# Shaping a nanobody against a carboxymuconolactone decarboxylase family protein

How does a nanobody hold a helical surface where greasy side chains lie among charged ones? Burying the first kind pays, but burying the second without a partner costs. That is the problem posed by this bacterial carboxymuconolactone decarboxylase family protein.

The target: MECRPDLLAANWAKTKATLFAGRLPLTTKVLMGVVVSAVRGSTGTLAPFLRLLISRADVGRPVLAAVMENRLDDPALSPVEGAVLTFARAAAADLRPSKEGLRAAGLDDEEIFEVVATVDLATSLGAFTDGLGIEPELSSP

The starting nanobody: QVQLQESGGGLVQPGGSLRLSCAASGSISDMYLVGWYRQPPGKQREWVATIIRNGVTNYADSVKGRFAISRDNAKNTVYLQMNDLKPEDTAVYYCNAFSWDGESWGQGTQVTVSS

Backbone model:
Amino acid sequence: MECRPDLLAANWAKTKATLFAGRLPLTTKVLMGVVVSAVRGSTGTLAPFLRLLISRADVGRPVLAAVMENRLDDPALSPVEGAVLTFARAAAADLRPSKEGLRAAGLDDEEIFEVVATVDLATSLGAFTDGLGIEPELSSP
Amino acid sequence: QVQLQESGGGLVQPGGSLRLSCAASGSISDMYLVGWYRQPPGKQREWVATIIRNGVTNYADSVKGRFAISRDNAKNTVYLQMNDLKPEDTAVYYCNAFSWDGESWGQGTQVTVSS
């Protein structure tokens, strides 16, 4: 039962702007969603993020295995992937990570903003959907 | 790749208990996320409970405090303990797992809660 369609529309608008637009690859941002969901124990969002990730042909089994096994220094990850996912893992654990690792990997301020926004989206979406006992719709528009 | 088979469903009175089992053809330690979903009569399939590889569990609000998901790596099985069953819990229950080979679903097991 959906009591506030305006709030659901706002969440979808934020999801679209964060995941399906911007400069970072969708696959990289969905991987962040998987990491954040796993760290925070938001299993209601972990399955939708995994479904979205699996539906994309461009993620290889070594990358998925490394992420799901919490090996974010695995050589299967590109330097950008490793840096972004390490940041997301720390942020999801409320550790307030420095952005210097992102800069060292070559991300500029706009890309770093997208990283932070993606962690925020995954965190807040997890809290919202887990609180309601639902799974979010993450299908492409 | 991974084959999942549910068992343990049946007819039970309100207030009763059942334990569902999900046996996997591959090691469940290789499955990153295992969950139970259910499809009530005439309704869409809905999420029930999930367990992550690291042991963290989560539940739909409608089953919190009554259902418990667990895994037994030695028996290669995931369980759903269902207590204080209500007519609203009547559904086909499906096991779901994610591994590096993708998402797998079992065939389902019927749970009917009726007087």

Every structure here is computed, and each effect on binding reflects a prediction model's judgment of the interface, not a measurement. Numbering runs sequentially along each chain, without an antibody scheme. Every swap is in the nanobody, and each mutant is compared with the baseline, the best design so far.

## L33I and G102R

L33 in CDR1 rests on target L46, A47 and L50, while G102 in CDR3 grazes target I54. What do an isomer and an added charge do? Computed binding holds about steady, and the baseline stays. Isoleucine reaches the same hydrophobic patch, and arginine still only grazes I54.

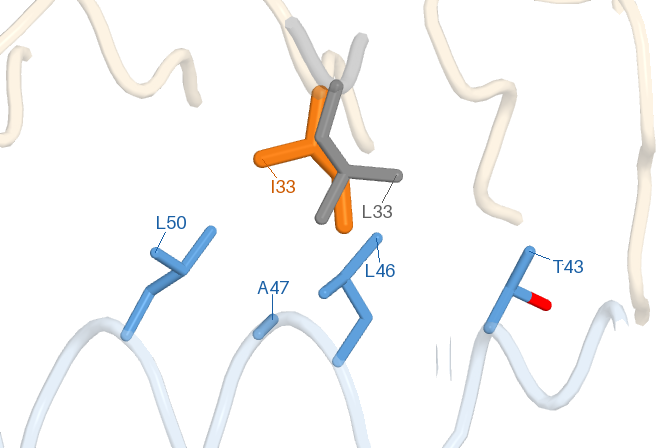
L33I beside target L46, A47 and L50, with the old side chain gray, the new one orange and the target's residues blue. Here and below, any dashes link polar atoms that lie close in one sampled model; only those that persist from model to model count as bonds in the text.

## Y32N and L33I

Y32 in CDR1 leans on target M68. Can asparagine replace it while isoleucine takes over L33's patch? Computed binding goes down, and no reliable pose emerges. Since L33I was tolerated before, suspicion falls on losing the aromatic ring.

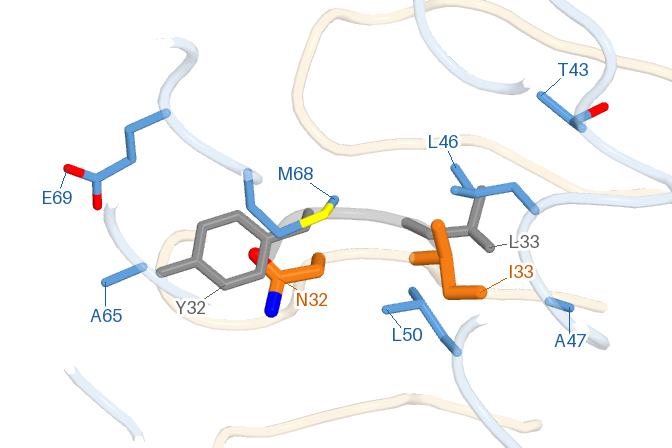
Y32N and L33I near target L46, L50 and M68.

## L33T and F98G

F98 in CDR3 covers target A47, L50, R51 and I54, overlapping L33's patch. What if both side chains shrink? The pair is predicted to diminish binding, and the docking becomes uncertain. Removing so much hydrophobic surface probably leaves the target helix poorly covered.

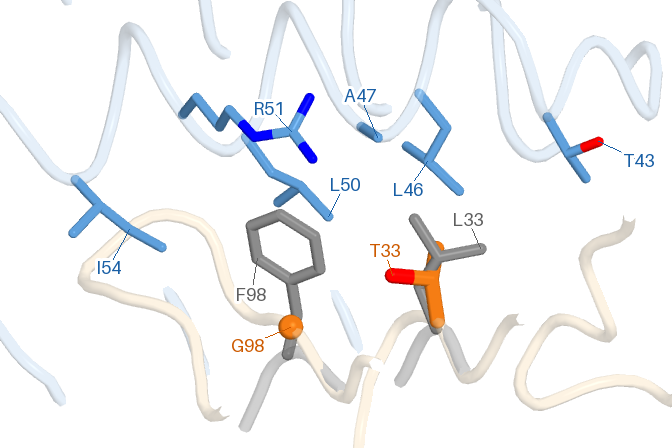
L33T and F98G laid onto the earlier design's pose, by target A47, L50 and I54.

## T50A and W100A

T50 in CDR2 touches target T43, and W100 in CDR3 lies against target R61 and A65. How do alanines fare here? Computed binding goes up sharply, making this the baseline.

The alanines still touch T43 and R61, respectively. Nanobody I52 and V56 gain contact with target G41, although R53 loses its salt bridge to target E69. Less bulk may let the nanobody seat better, but neither swap can be credited alone.

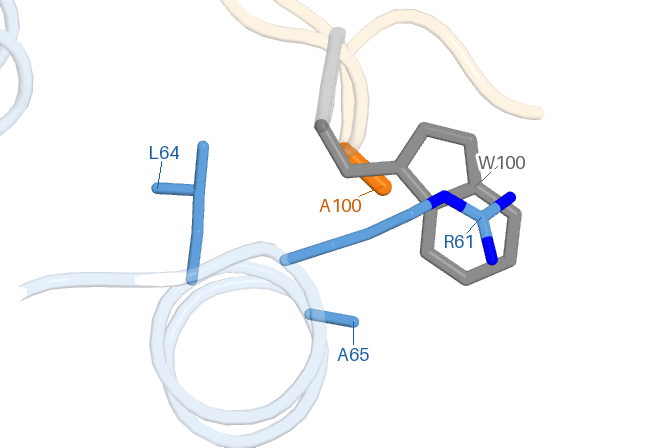
W100A beside target R61, L64 and A65.

## R53Y and F98Q

R53 in CDR2 now just brushes target M68 and E69, while F98 covers the hydrophobic patch. What happens when one gains a ring and the other loses one? Computed binding goes down. The pose shifts, with tyrosine meeting target A38 and M68 and glutamine hydrogen-bonding to target R51's backbone. These gains apparently cannot replace the phenyl ring's coverage.

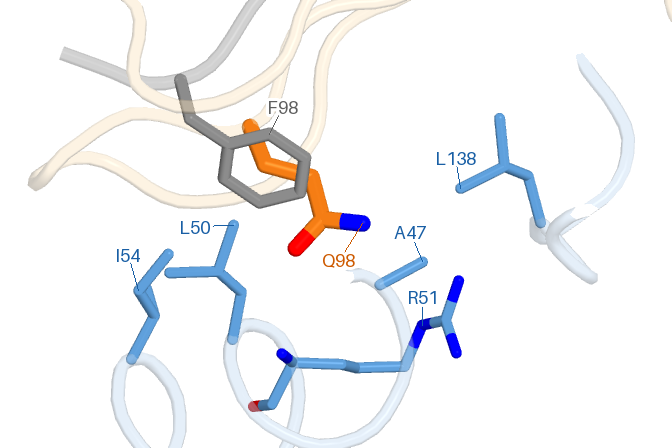
F98Q among target A47, L50, R51 and I54.

## L33Q and A100Q

L33 spans target T43, L46, A47 and L50, and A100 touches target R61. What do two amides offer? They are predicted to diminish binding greatly. Q33 hydrogen-bonds to T43's backbone, and Q100 makes a backbone hydrogen bond with R61. But Q33 abandons A47 and L50, plausibly a poor trade on a greasy surface.

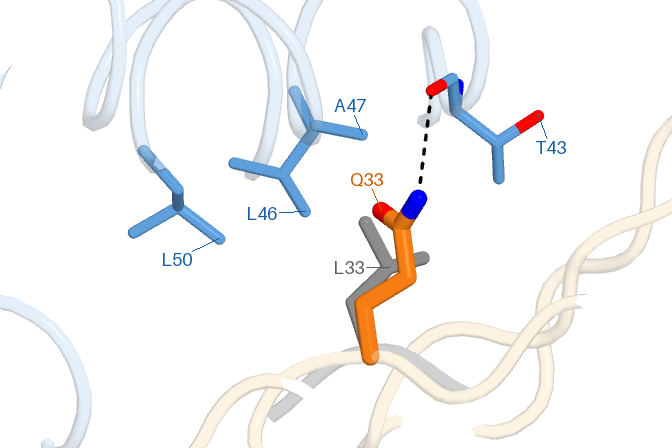
L33Q against target T43, L46, A47 and L50.

## L33I and F98W

L33 and F98 share target A47 and L50. Does that patch take isoleucine with a larger ring? Computed binding goes down steeply, with no dependable pose. Given L33I's earlier tolerance, tryptophan is the likelier cause, perhaps through crowding.

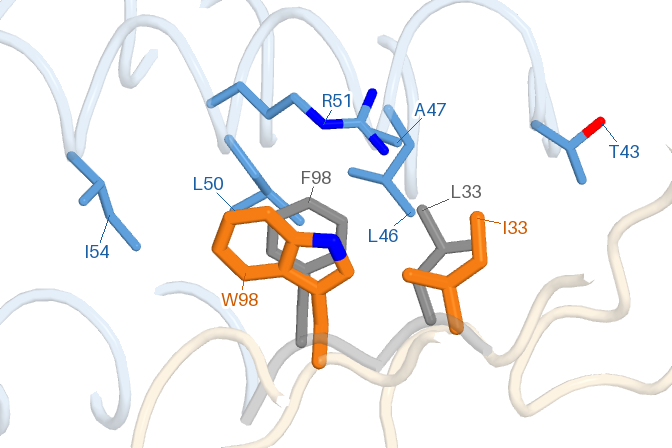
L33I and F98W near target A47, L50 and I54.

## F98D and A100D

F98 touches target R51 as well as its hydrophobic neighbors, and A100 touches target R61. Can aspartates exploit those arginines? The swaps are predicted to diminish binding severely, and the model cannot place the nanobody with confidence. Burying a carboxylate beside target L50 and I54 would probably cost more than charge pairing returns.

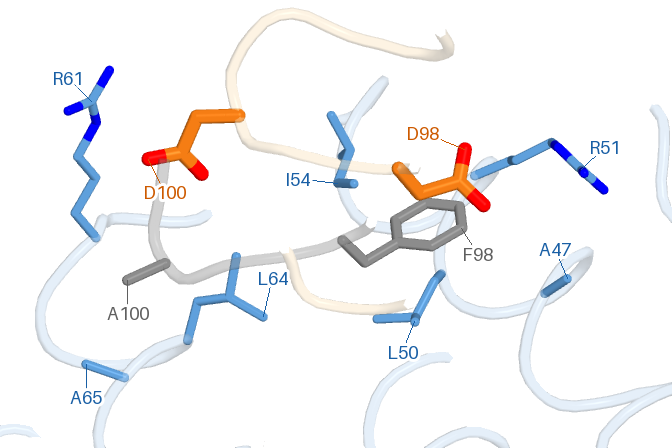
F98D and A100D near target L50, R51 and R61.

## V56R and S99T

V56 in CDR2 sits against target G41, and S99 in CDR3 skims target L64. What follows from enlarging both? Computed binding goes up, and both swaps join the baseline.

Arginine keeps G41 and hydrogen-bonds to target R40's backbone, while nanobody R53 settles against target E69. Threonine still only skims L64, so arginine seems the likelier contributor, though it is not tested alone.

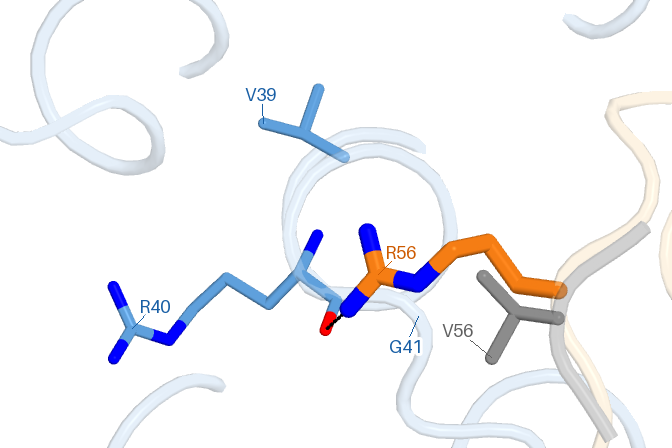
V56R beside target V39, R40 and G41.

## Y32L and F98I

Y32 now contacts target L64, A65, M68 and E69, hydrogen-bonding to the last, and F98 still reaches target I54. Can aliphatic side chains stand in for rings? Computed binding goes down heavily. L32 touches target L50 and M68 but loses E69, and I98 misses I54. Shape evidently matters as well as greasiness.

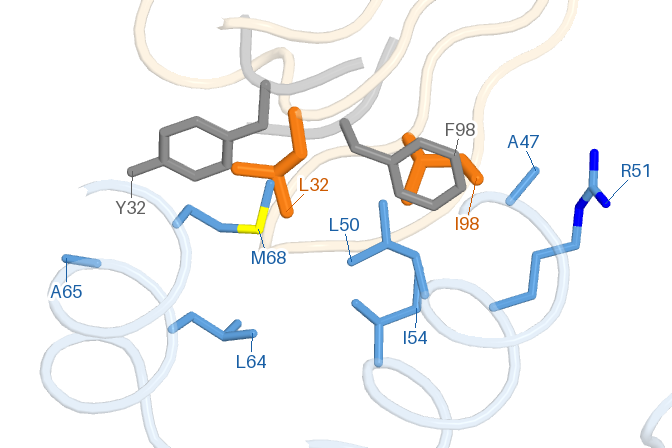
Y32L and F98I among target L50, I54 and M68.

## Y32D and A100V

Y32 lies by target M68 and E69, and A100 by target R61. How do an acid and a branched side chain fit? They are predicted to diminish binding markedly, leaving no trustworthy pose. Aspartate removes the ring and could repel E69, while valine's share is unknown.

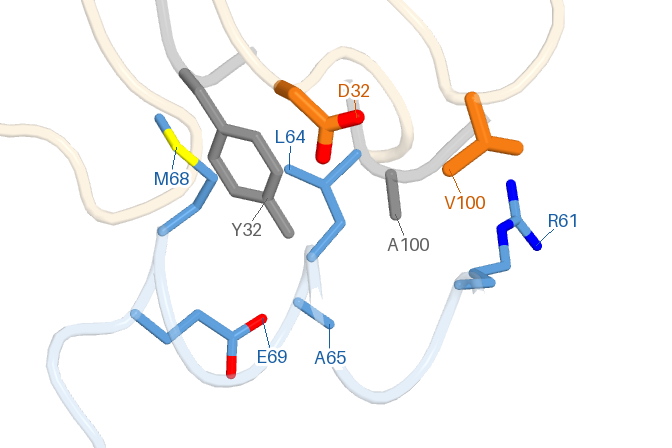
Y32D and A100V near target R61, M68 and E69.

## L33Q and A100Y

L33 covers the patch around target L50, and A100 meets target R61. What if glutamine comes paired with tyrosine? Computed binding goes down. Y100 reaches target R61, A65, M68 and E69, gaining the E69 hydrogen bond that Y32 loses. Q33 again gives up target A47 and L50, which may outweigh the added contact.

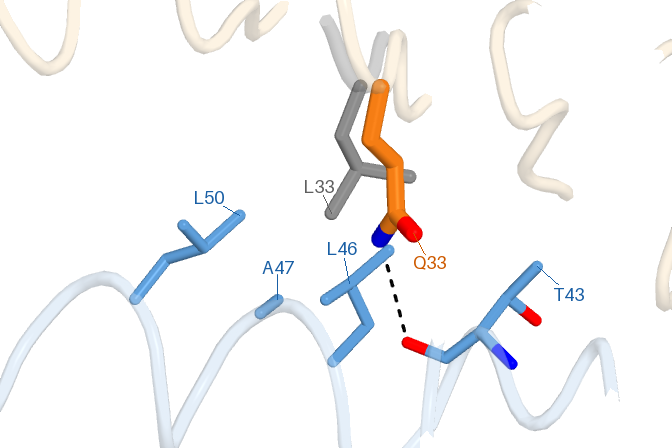
L33Q by target T43, L46, A47 and L50.

## Y32I and F98H

Y32 lies along the target helix bearing M68, and F98 along the one bearing I54. Will isoleucine and a smaller, polar ring serve? Computed binding goes down a long way. I32 loses target E69, and H98 falls short of I54. Framework Y37 and W47 also lose contacts, suggesting that the disturbance spreads.

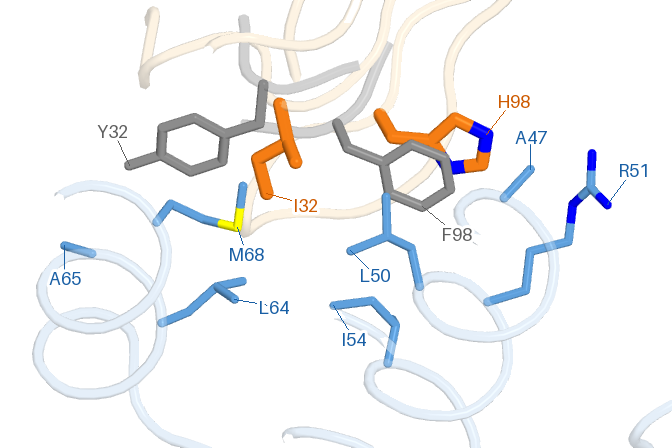
Y32I and F98H among target L50, I54, L64 and M68.

## S29F and N58T

S29 in CDR1 hydrogen-bonds to target R61, and N58 in CDR2 to target T43 and the G41 backbone. How replaceable are these small polar residues? The swaps are predicted to diminish binding strongly. F29 finds no stable partner, and T58 keeps T43 but loses G41. Either missing hydrogen bond could contribute.

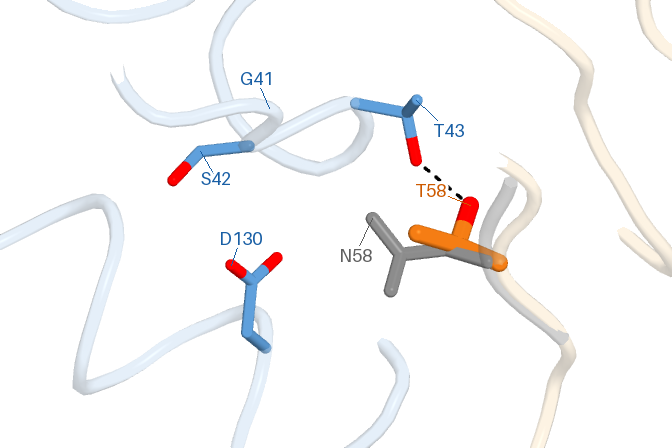
N58T near target G41, S42 and T43.

## Y32F and L33F

Y32 offers its hydroxyl to target E69, and L33 covers target T43 through L50. What do two phenylalanines change? Computed binding is essentially unchanged, and the baseline stands. F32 meets target L46, L50 and M68, while F33 keeps T43, L46 and A47. The patch stays covered, and the hydroxyl appears dispensable in this pairing.

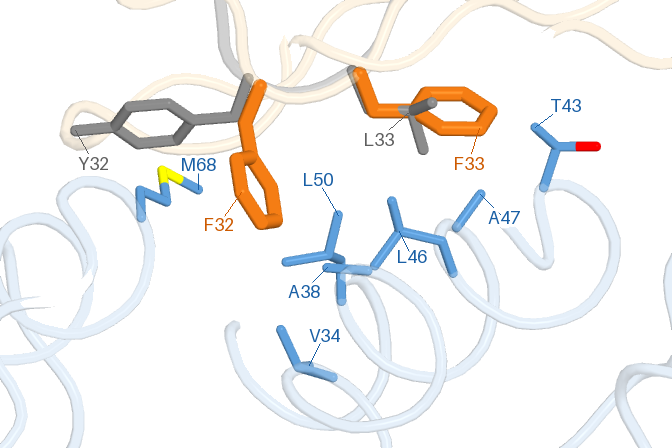
Y32F and L33F against target L46, L50 and M68.

## I52S and R56Q

I52 in CDR2 touches target G41, T43 and L46, and R56 hydrogen-bonds to target R40's backbone. What comes of trimming both? The pair is predicted to boost binding and becomes the baseline.

Serine only brushes T43, and glutamine keeps G41 without the hydrogen bond. Meanwhile nanobody Y32 trades target E69 for L46 and L50, and W47 gains target I134. Better seating may be responsible, since the swapped residues' own contacts do not explain the gain.

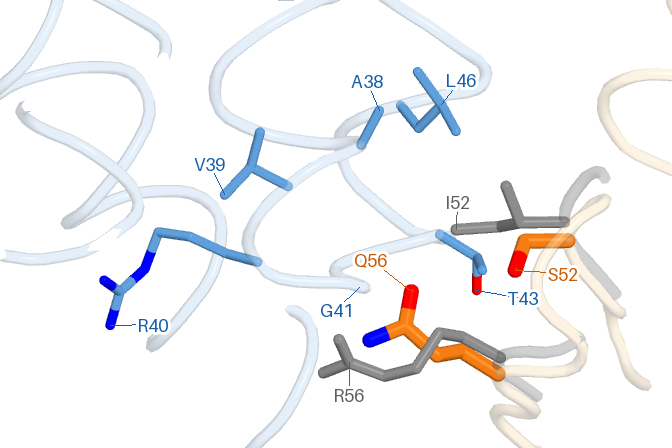
I52S and R56Q near target R40, G41, T43 and L46.

## Q56Y and A100E

Q56 touches target G41, and A100 touches target R61 and A65. What do a ring and an acid bring? Computed binding goes down. Y56 adds contact with target R40, and E100 forms a salt bridge with R61 but sits near target E69. That repulsion, and Y32's retreat from target L46 and L50, may outweigh the gains.

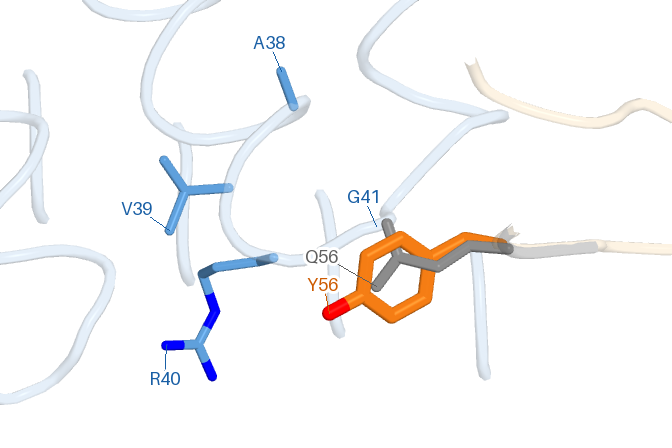
Q56Y beside target R40 and G41.

## What this target asks of a binder

The best design carries T50A, I52S, V56Q, S99T and W100A. Its computed binding is far above the start's, and its interface is confidently predicted.

Its sequence: QVQLQESGGGLVQPGGSLRLSCAASGSISDMYLVGWYRQPPGKQREWVAAISRNGQTNYADSVKGRFAISRDNAKNTVYLQMNDLKPEDTAVYYCNAFTADGESWGQGTQVTVSS

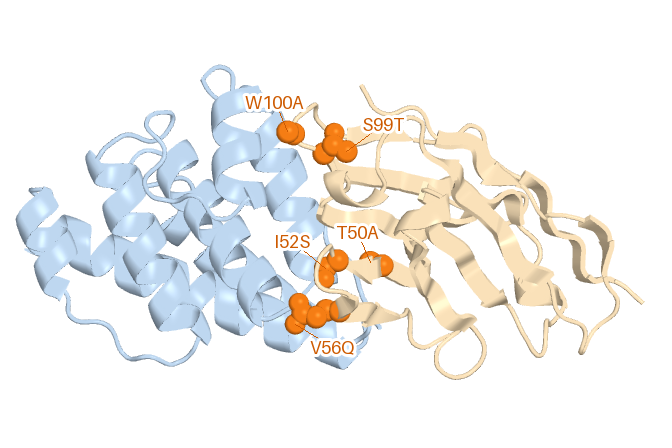
The final complex, with the target pale blue, the nanobody pale orange and side chains changed from the start as orange spheres.

The predictions favor a hydrophobic center over target L46, A47, L50, I54 and M68: an aromatic ring at nanobody position 32, leucine or another sizable nonpolar residue at 33, and phenylalanine at 98. Around it they favor small residues at 50, 52 and 100 and glutamine at 56, with S29 and N58 retained, though all these preferences come from paired swaps.

Polar contacts complete the modelled rim. Nanobody D101 and E103 pair with target R61 and R51, framework Y37 hydrogen-bonds to target R51 and E135, and W47 covers the target's G133–E135 loop.

The predictions argue against polar residues in the center, tryptophan at 98, and larger or acidic residues at 100. Here a new hydrogen bond or salt bridge seldom appears to repay lost hydrophobic fit.